Designing a minibinder against Regulator of ribonuclease activity B

The target is Regulator of ribonuclease activity B: MKDQILLAQQDTQTIIEELLDDGSDPHALYLIEHHISSENFDNLEKVAVEAYKLGYEATDPDEDVDDAGNVVIGFDIVSEVPLDAELINAQIAQIITLTEQFGVNYDGWGTYYEDGSDELYDENQETETIH

The starting binder: SREEREFEEYLEELSDEQLERLLRRLIRALRRYLETGIPVLPIPPRGRRYEPDREYIYAPPPGRRPPSIEEFIAQIRMVLAEIRRRRQ

The predicted pose of the binder on its target:
Amino acid sequence: MKDQILLAQQDTQTIIEELLDDGSDPHALYLIEHHISSENFDNLEKVAVEAYKLGYEATDPDEDVDDAGNVVIGFDIVSEVPLDAELINAQIAQIITLTEQFGVNYDGWGTYYEDGSDELYDENQETETIH
Amino acid sequence: SREEREFEEYLEELSDEQLERLLRRLIRALRRYLETGIPVLPIPPRGRRYEPDREYIYAPPPGRRPPSIEEFIAQIRMVLAEIRRRRQ
Repeated sequence: MKDQILLAQQDTQTIIEELLDDGSDPHALYLIEHHISSENFDNLEKVAVEAYKLGYEATDPDEDVDDAGNVVIGFDIVSEVPLDAELINAQIAQIITLTEQFGVNYDGWGTYYEDGSDELYDENQETETIH
Repeated sequence: SREEREFEEYLEELSDEQLERLLRRLIRALRRYLETGIPVLPIPPRGRRYEPDREYIYAPPPGRRPPSIEEFIAQIRMVLAEIRRRRQ
């Protein structure tokens, strides 16, 4: 087994610590989105089917462009979980295992969060110009 | 480049408030990269619908080349240029 899973897991704890330090609620649930893509839609569907069996959902597909500039189909494998590094790392291992099994790309993960630092930005503070 | 054109087109679709928020998010992402060495992005992968009123954090996959400091600066410059264009 390759170290792709370990490499994908290496930054999760630091990322979560940053999110919590920025004011994210540690007791909330976050929609964790694992991004996948392939030129072969059938293989993506196979990943989605197996992910559903594991309790995930899949978003609607759309067009994407891979690192080589090829047009691919992409969607997300998603779930709502707390910001917990061990849990998210377990998801990373599950999803990468599926993407390797069916020969699709794992494009990383992401989530929306609330940032308590919006105090530095005031939408009513319209400066005269920005030059 | 293709990526620069796509980013520029994306910027044209944003409201003034969204564009200024994106600028702050890019500056914050650059600061985090400098402090932690982890180049996380405030924008999901290309082609994904982005909700500009919400913060996003994106962890790229292993083997993907992270954005360079120069690429972060280029994006910041493009956002600033669009802001200036709208205010002229």

Every structure and binding outcome described here is a computational prediction, not a measurement.

1. Glu20, in the binder's second helix, has no lasting contact with the target. Suppose we swap in Glu20Trp: would that be an upgrade for binding? Result: no, the prediction is more of a wash, and the starting binder remains the parent sequence. Tryptophan finds no steady partner either, which suggests that a large hydrophobic side chain has little to offer here.

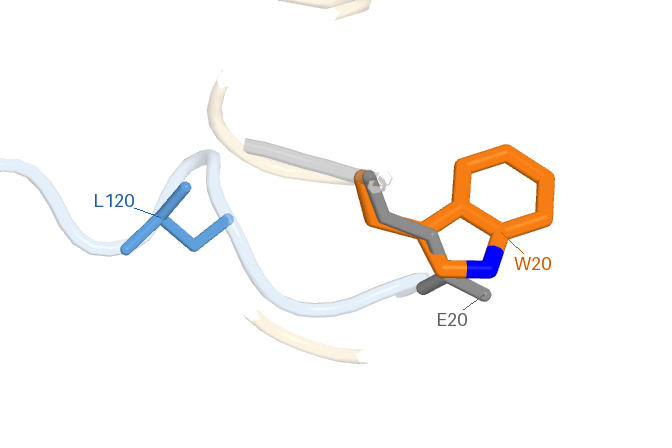
Glu20Trp near target Leu120, with the old binder overlaid on the new pose, the old side chain in gray, the new one in orange and the target in blue. Each close-up shows one of several predicted models, with close polar atoms joined by dashes; a bond that most other predictions lack is treated as absent in the text.

2. Binder Glu55, in the loop before the first strand, rests against target Tyr113 and shares a backbone hydrogen bond with it, but lies near the like charge of target Asp115. Does Glu55Val impair binding? Result: no, predicted binding is left about as it was, and the parent sequence stands. Valine keeps the Tyr113 contacts and packs against Asp115. Apparently, removing the charge is not enough to help.

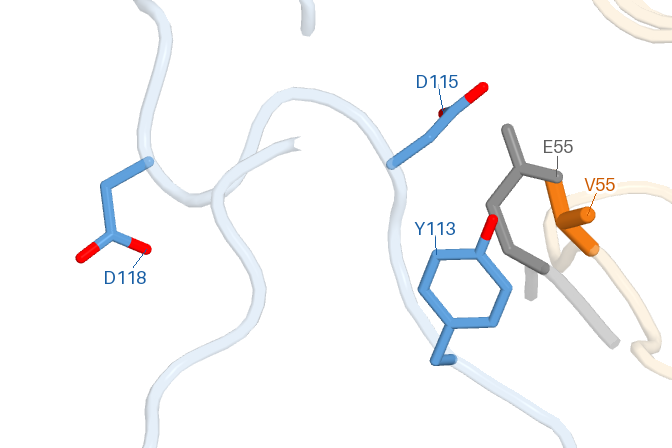
Glu55Val with target Tyr113, Asp115 and Asp118.

3. Ala59, in the binder's first strand, touches target Trp109 and pairs with its backbone. What's the binding verdict on Ala59His? Result: favorable, with stronger predicted binding, so this variant becomes the parent sequence. Histidine preserves the hold on Trp109, packs against target Asp11 and Ile15, and hydrogen-bonds to Asp11. The larger side chain probably fills space that alanine leaves open between the target's strand and helix.

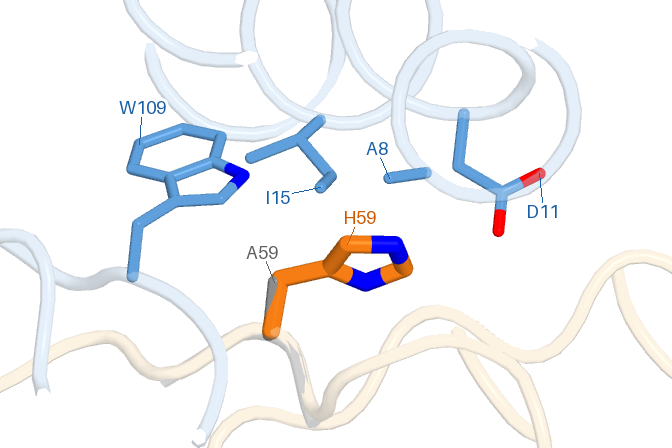
Ala59His with target Ala8, Asp11, Ile15 and Trp109.

4. Arg21, in the binder's second helix, now lies against target Tyr113 and forms a salt bridge with target Asp115. How does Arg21Lys look for binding? Result: unremarkable, with modelled binding essentially unchanged, and the mutation is not kept. Lysine retains the positive charge but engages neither residue. Those contacts may be dispensable, or a regained salt bridge from binder Arg32 to target Asp22 may compensate.

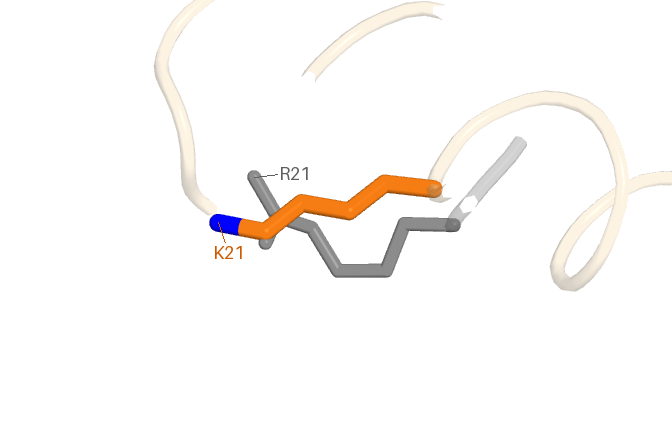
Arg21Lys, with the old binder overlaid on the new pose and no target residue near enough to draw.

5. Binder His59 hydrogen-bonds to target Asp11 and sits against target Ile15 and Trp109. Is the His59Met variant worse at binding than the parent sequence? Result: no, they are predicted to be comparable, and histidine stays. The pose shifts, and methionine loses Asp11 while keeping the Ile15 and Trp109 contacts. This suggests that filling the space matters more than histidine's side-chain hydrogen bond.

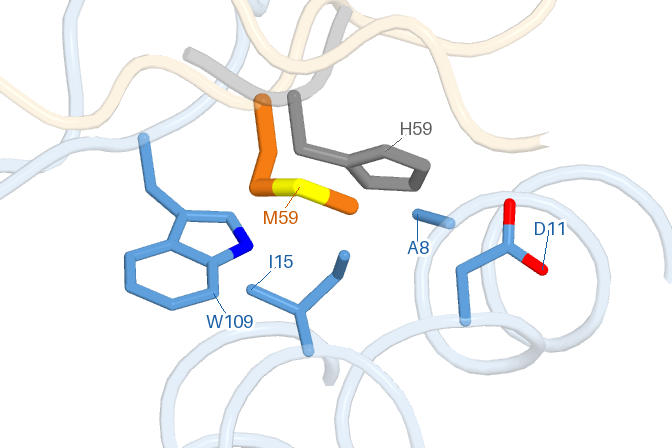
His59Met with target Ala8, Asp11, Ile15 and Trp109.

6. Binder Glu55 still packs against target Tyr113 and pairs with its backbone. If Glu55Gln went into the binder, would the complex be more or less stable? Result: far more stable in the prediction, and this variant becomes the parent sequence. Glutamine keeps the Tyr113 contacts, hydrogen-bonds to target Asp115 and Ser117, and touches target Asp118. Binder Arg25 and Arg28 also gain salt bridges to Asp118 and Asp115, respectively. Since valine removes the same charge without benefit, the likely advantage is the neutral amide, which can donate hydrogen bonds to this acidic loop.

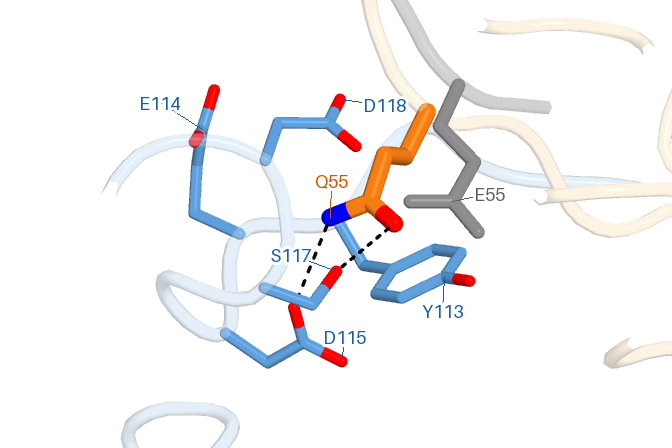
Glu55Gln with target Tyr113, Glu114, Asp115, Ser117 and Asp118.

7. Arg32, in the binder's second helix, makes a salt bridge with target Asp22 and a hydrogen bond to target Tyr113. Suppose we put in Arg32Glu: would that be an upgrade? Result: no, a large predicted downgrade, so arginine stays. These interactions vanish, and the new carboxylate lies near target Glu18. Reversing the charge probably turns attraction to this acidic helix into repulsion.

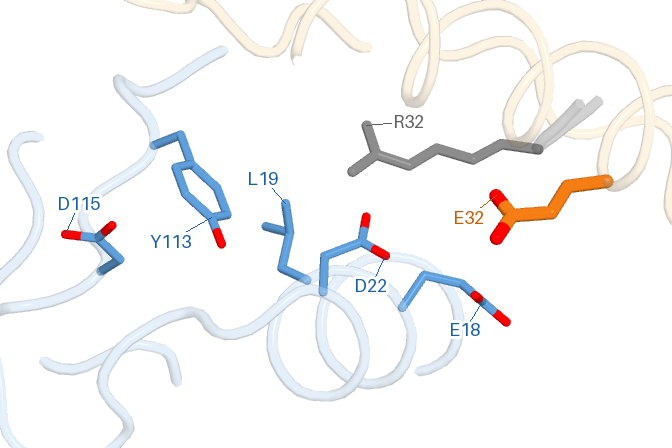
Arg32Glu with target Glu18, Leu19, Asp22, Tyr113 and Asp115.

8. One helical turn away, binder Arg28 forms salt bridges with target Asp22 and Asp115 and hydrogen-bonds to target Ser117. Does Arg28Tyr impair binding? Result: yes, computed binding is severely impaired, and the variant is dropped. Tyrosine makes no consistent contact with the target. A neutral aromatic ring seemingly cannot replace a flexible, positive side chain that links the target's acidic helix and loop.

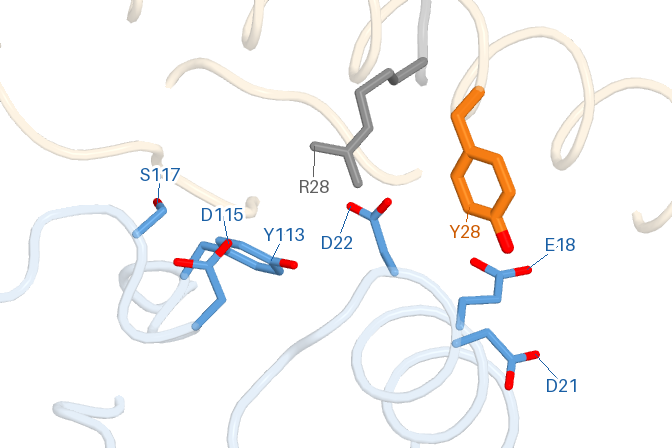
Arg28Tyr with target Glu18, Asp21, Asp22, Tyr113, Asp115 and Ser117.

9. Ile57, in the binder's first strand, nestles against target Leu19 and Tyr113 while its backbone pairs with target Thr111. What's the verdict on Ile57Glu? Result: unfavorable, with much weaker predicted binding, so isoleucine is retained. Glutamate touches the same residues and keeps the backbone bond. The likely cost is chemical: a carboxylate gives up water to enter a hydrophobic site, with no positive partner in return.

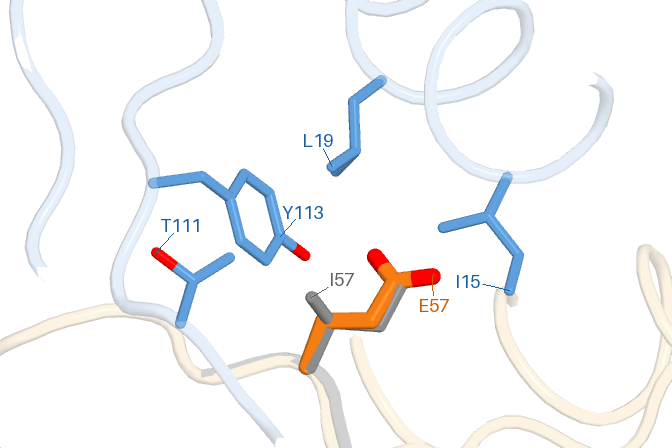
Ile57Glu with target Ile15, Leu19, Thr111 and Tyr113.

10. Ile38, in the loop after the binder's second helix, leans on the target helix at Asp11, Thr14 and Ile15. How does Ile38Glu look for binding? Result: poor; modelled binding deteriorates sharply, and the parent sequence stands. The pose shifts and that packing disappears, leaving glutamate hydrogen-bonded to target Gln10 and close to the negative Asp11. Lost hydrophobic contact and added repulsion plausibly outweigh the new bond.

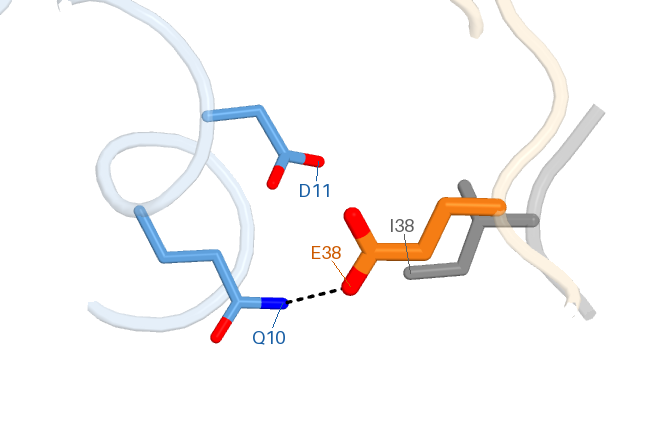
Ile38Glu with target Gln10 and Asp11, the old binder overlaid on the new pose.

11. Pro61, just past the binder's first strand, lies against target Tyr106, Asp107 and Gly108. Is the Pro61Gly variant worse at binding than the parent sequence? Result: no, it is predicted to be better, and it becomes the new parent sequence. Glycine trades that packing for a backbone hydrogen bond with Asp107, and binder Tyr58 and Arg64 now pack against the same residue. Unlike proline, glycine has a backbone NH and turns freely, which may let the strand pairing extend.

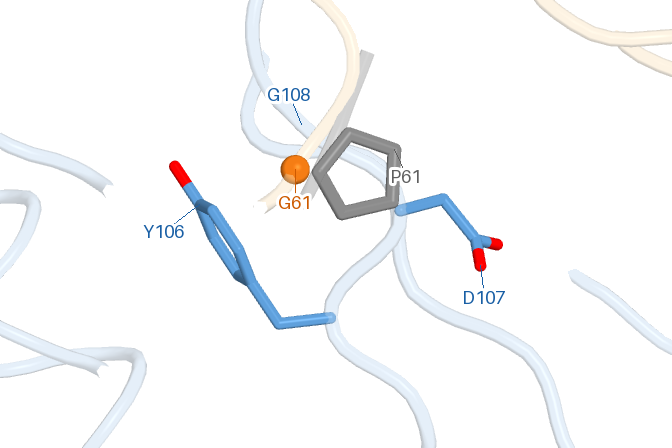
Pro61Gly with target Tyr106, Asp107 and Gly108.

12. Binder Pro39 is a loop residue with no steady partner on the target. With Pro39Ser, would the complex be more or less stable? Result: much less stable by prediction, so proline stays. Serine also makes no lasting contact, but binder Arg25, Arg28 and Arg32 lose their respective salt bridges to target Asp118, Asp115 and Asp22, with Arg25 moving to Asp22. Local contacts do not explain this; perhaps proline's rigidity positions the loop and adjoining helix.

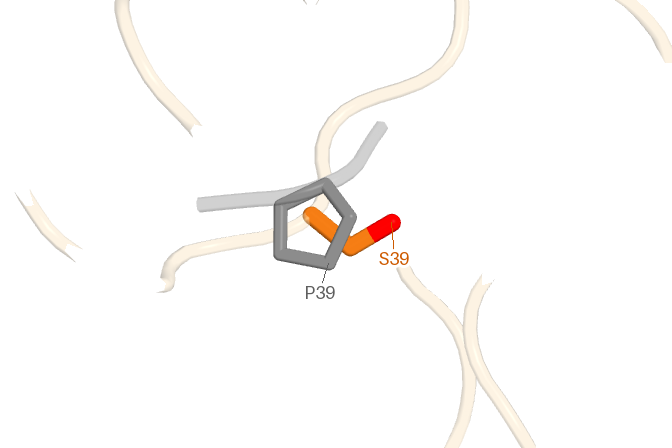
Pro39Ser, with no target residue near enough to draw.

13. Ala74, in the binder's third helix, does not engage the target. Suppose we try Ala74Arg: is that an upgrade? Result: no, the computed outcome is a wash, and the mutation is not carried forward. Arginine finds no steady partner either. Even against an acidic target, extra positive charge seems to offer little without a carboxylate within reach.

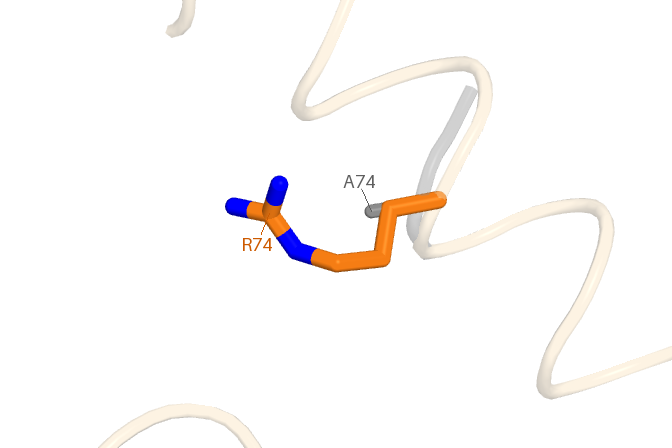
Ala74Arg, with no target residue in drawing range.

14. Arg46, in a binder loop, only grazes target Asp64. Does Arg46Pro impair binding? Result: yes, binding is predicted to suffer, and arginine is retained. Proline likewise just brushes Asp64, but the pose shifts and the second helix's salt bridges rearrange as they do with Pro39Ser. Constraining this backbone may disturb how the rest of the binder sits.

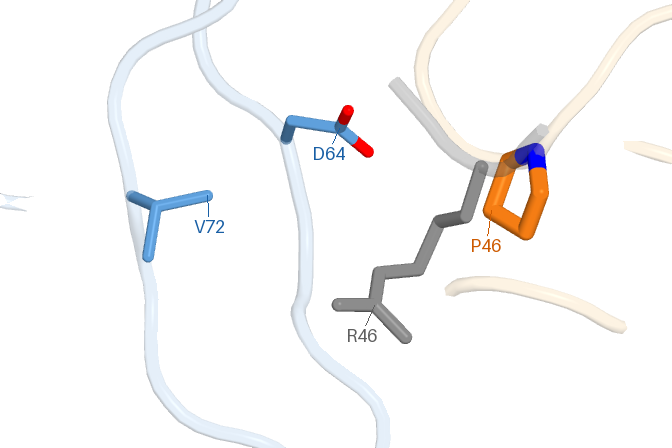
Arg46Pro with target Asp64 and Val72.

15. Glu3, in the binder's first helix, has no persistent target contact. What's the binding verdict on Glu3Tyr? Result: unfavorable, with weaker binding expected, so the variant is set aside. Tyrosine reaches target Val65, but the pose shifts and the second helix again loses the same salt bridges. A new contact at the edge may come at the expense of better ones elsewhere.

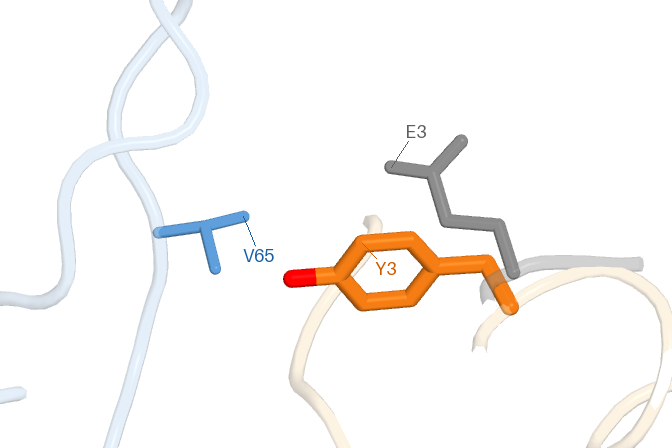
Glu3Tyr with target Val65, the old binder overlaid on the new pose.

16. Arg2, also in the binder's first helix, makes only glancing contact with target Asp66. How does Arg2Ile look for binding? Result: poor; predicted binding deteriorates, and the parent sequence stands. Isoleucine has no steady contact with the target. The contacts offer no clear explanation, though a loose attraction to the acidic stretch around Asp66 may be lost.

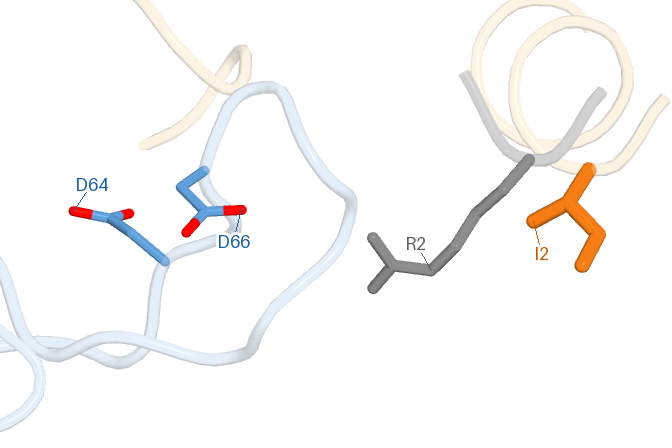
Arg2Ile with target Asp64 and Asp66.

The best design overall carries Glu55Gln, Ala59His and Pro61Gly. It is predicted to bind far better than the starting binder, with a confidently modelled interface.

Its sequence: SREEREFEEYLEELSDEQLERLLRRLIRALRRYLETGIPVLPIPPRGRRYEPDRQYIYHPGPGRRPPSIEEFIAQIRMVLAEIRRRRQ

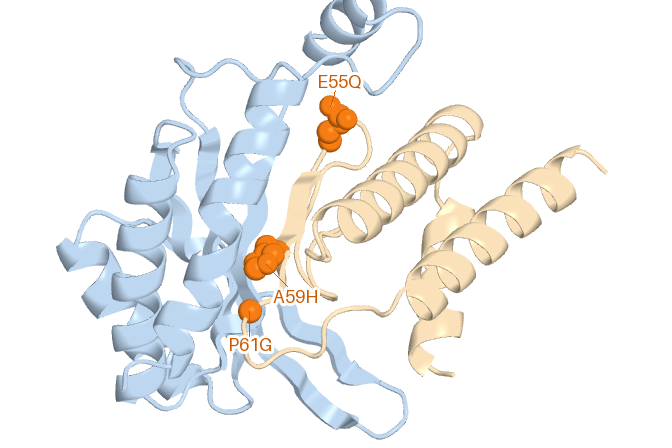
The whole final complex, with the target in pale blue, the binder in pale orange and the mutations Glu55Gln, Ala59His and Pro61Gly as orange spheres.

So what does this target want from a binder? The predictions favor backbone pairing between binder positions 55 to 61 and the target stretch from Asp107 to Tyr113. Along that binder segment, they favor a neutral hydrogen-bond donor at 55, a hydrophobic side chain at 57, a space-filling residue such as histidine or methionine at 59, and glycine over proline at 61. Binder Tyr56 and Tyr58 add contacts around target His35, though no variant tests them.

Around that core, the predictions favor a hydrophobic residue at binder position 38 against the target helix, and arginines at 28 and 32 facing the acidic patch of target Asp22 and Asp115. They argue against glutamate at binder positions 32, 38 and 57, and against tyrosine at 28. They also favor leaving binder Arg2, Glu3, Pro39 and Arg46 in place: a residue that hardly meets the target is not necessarily free to change.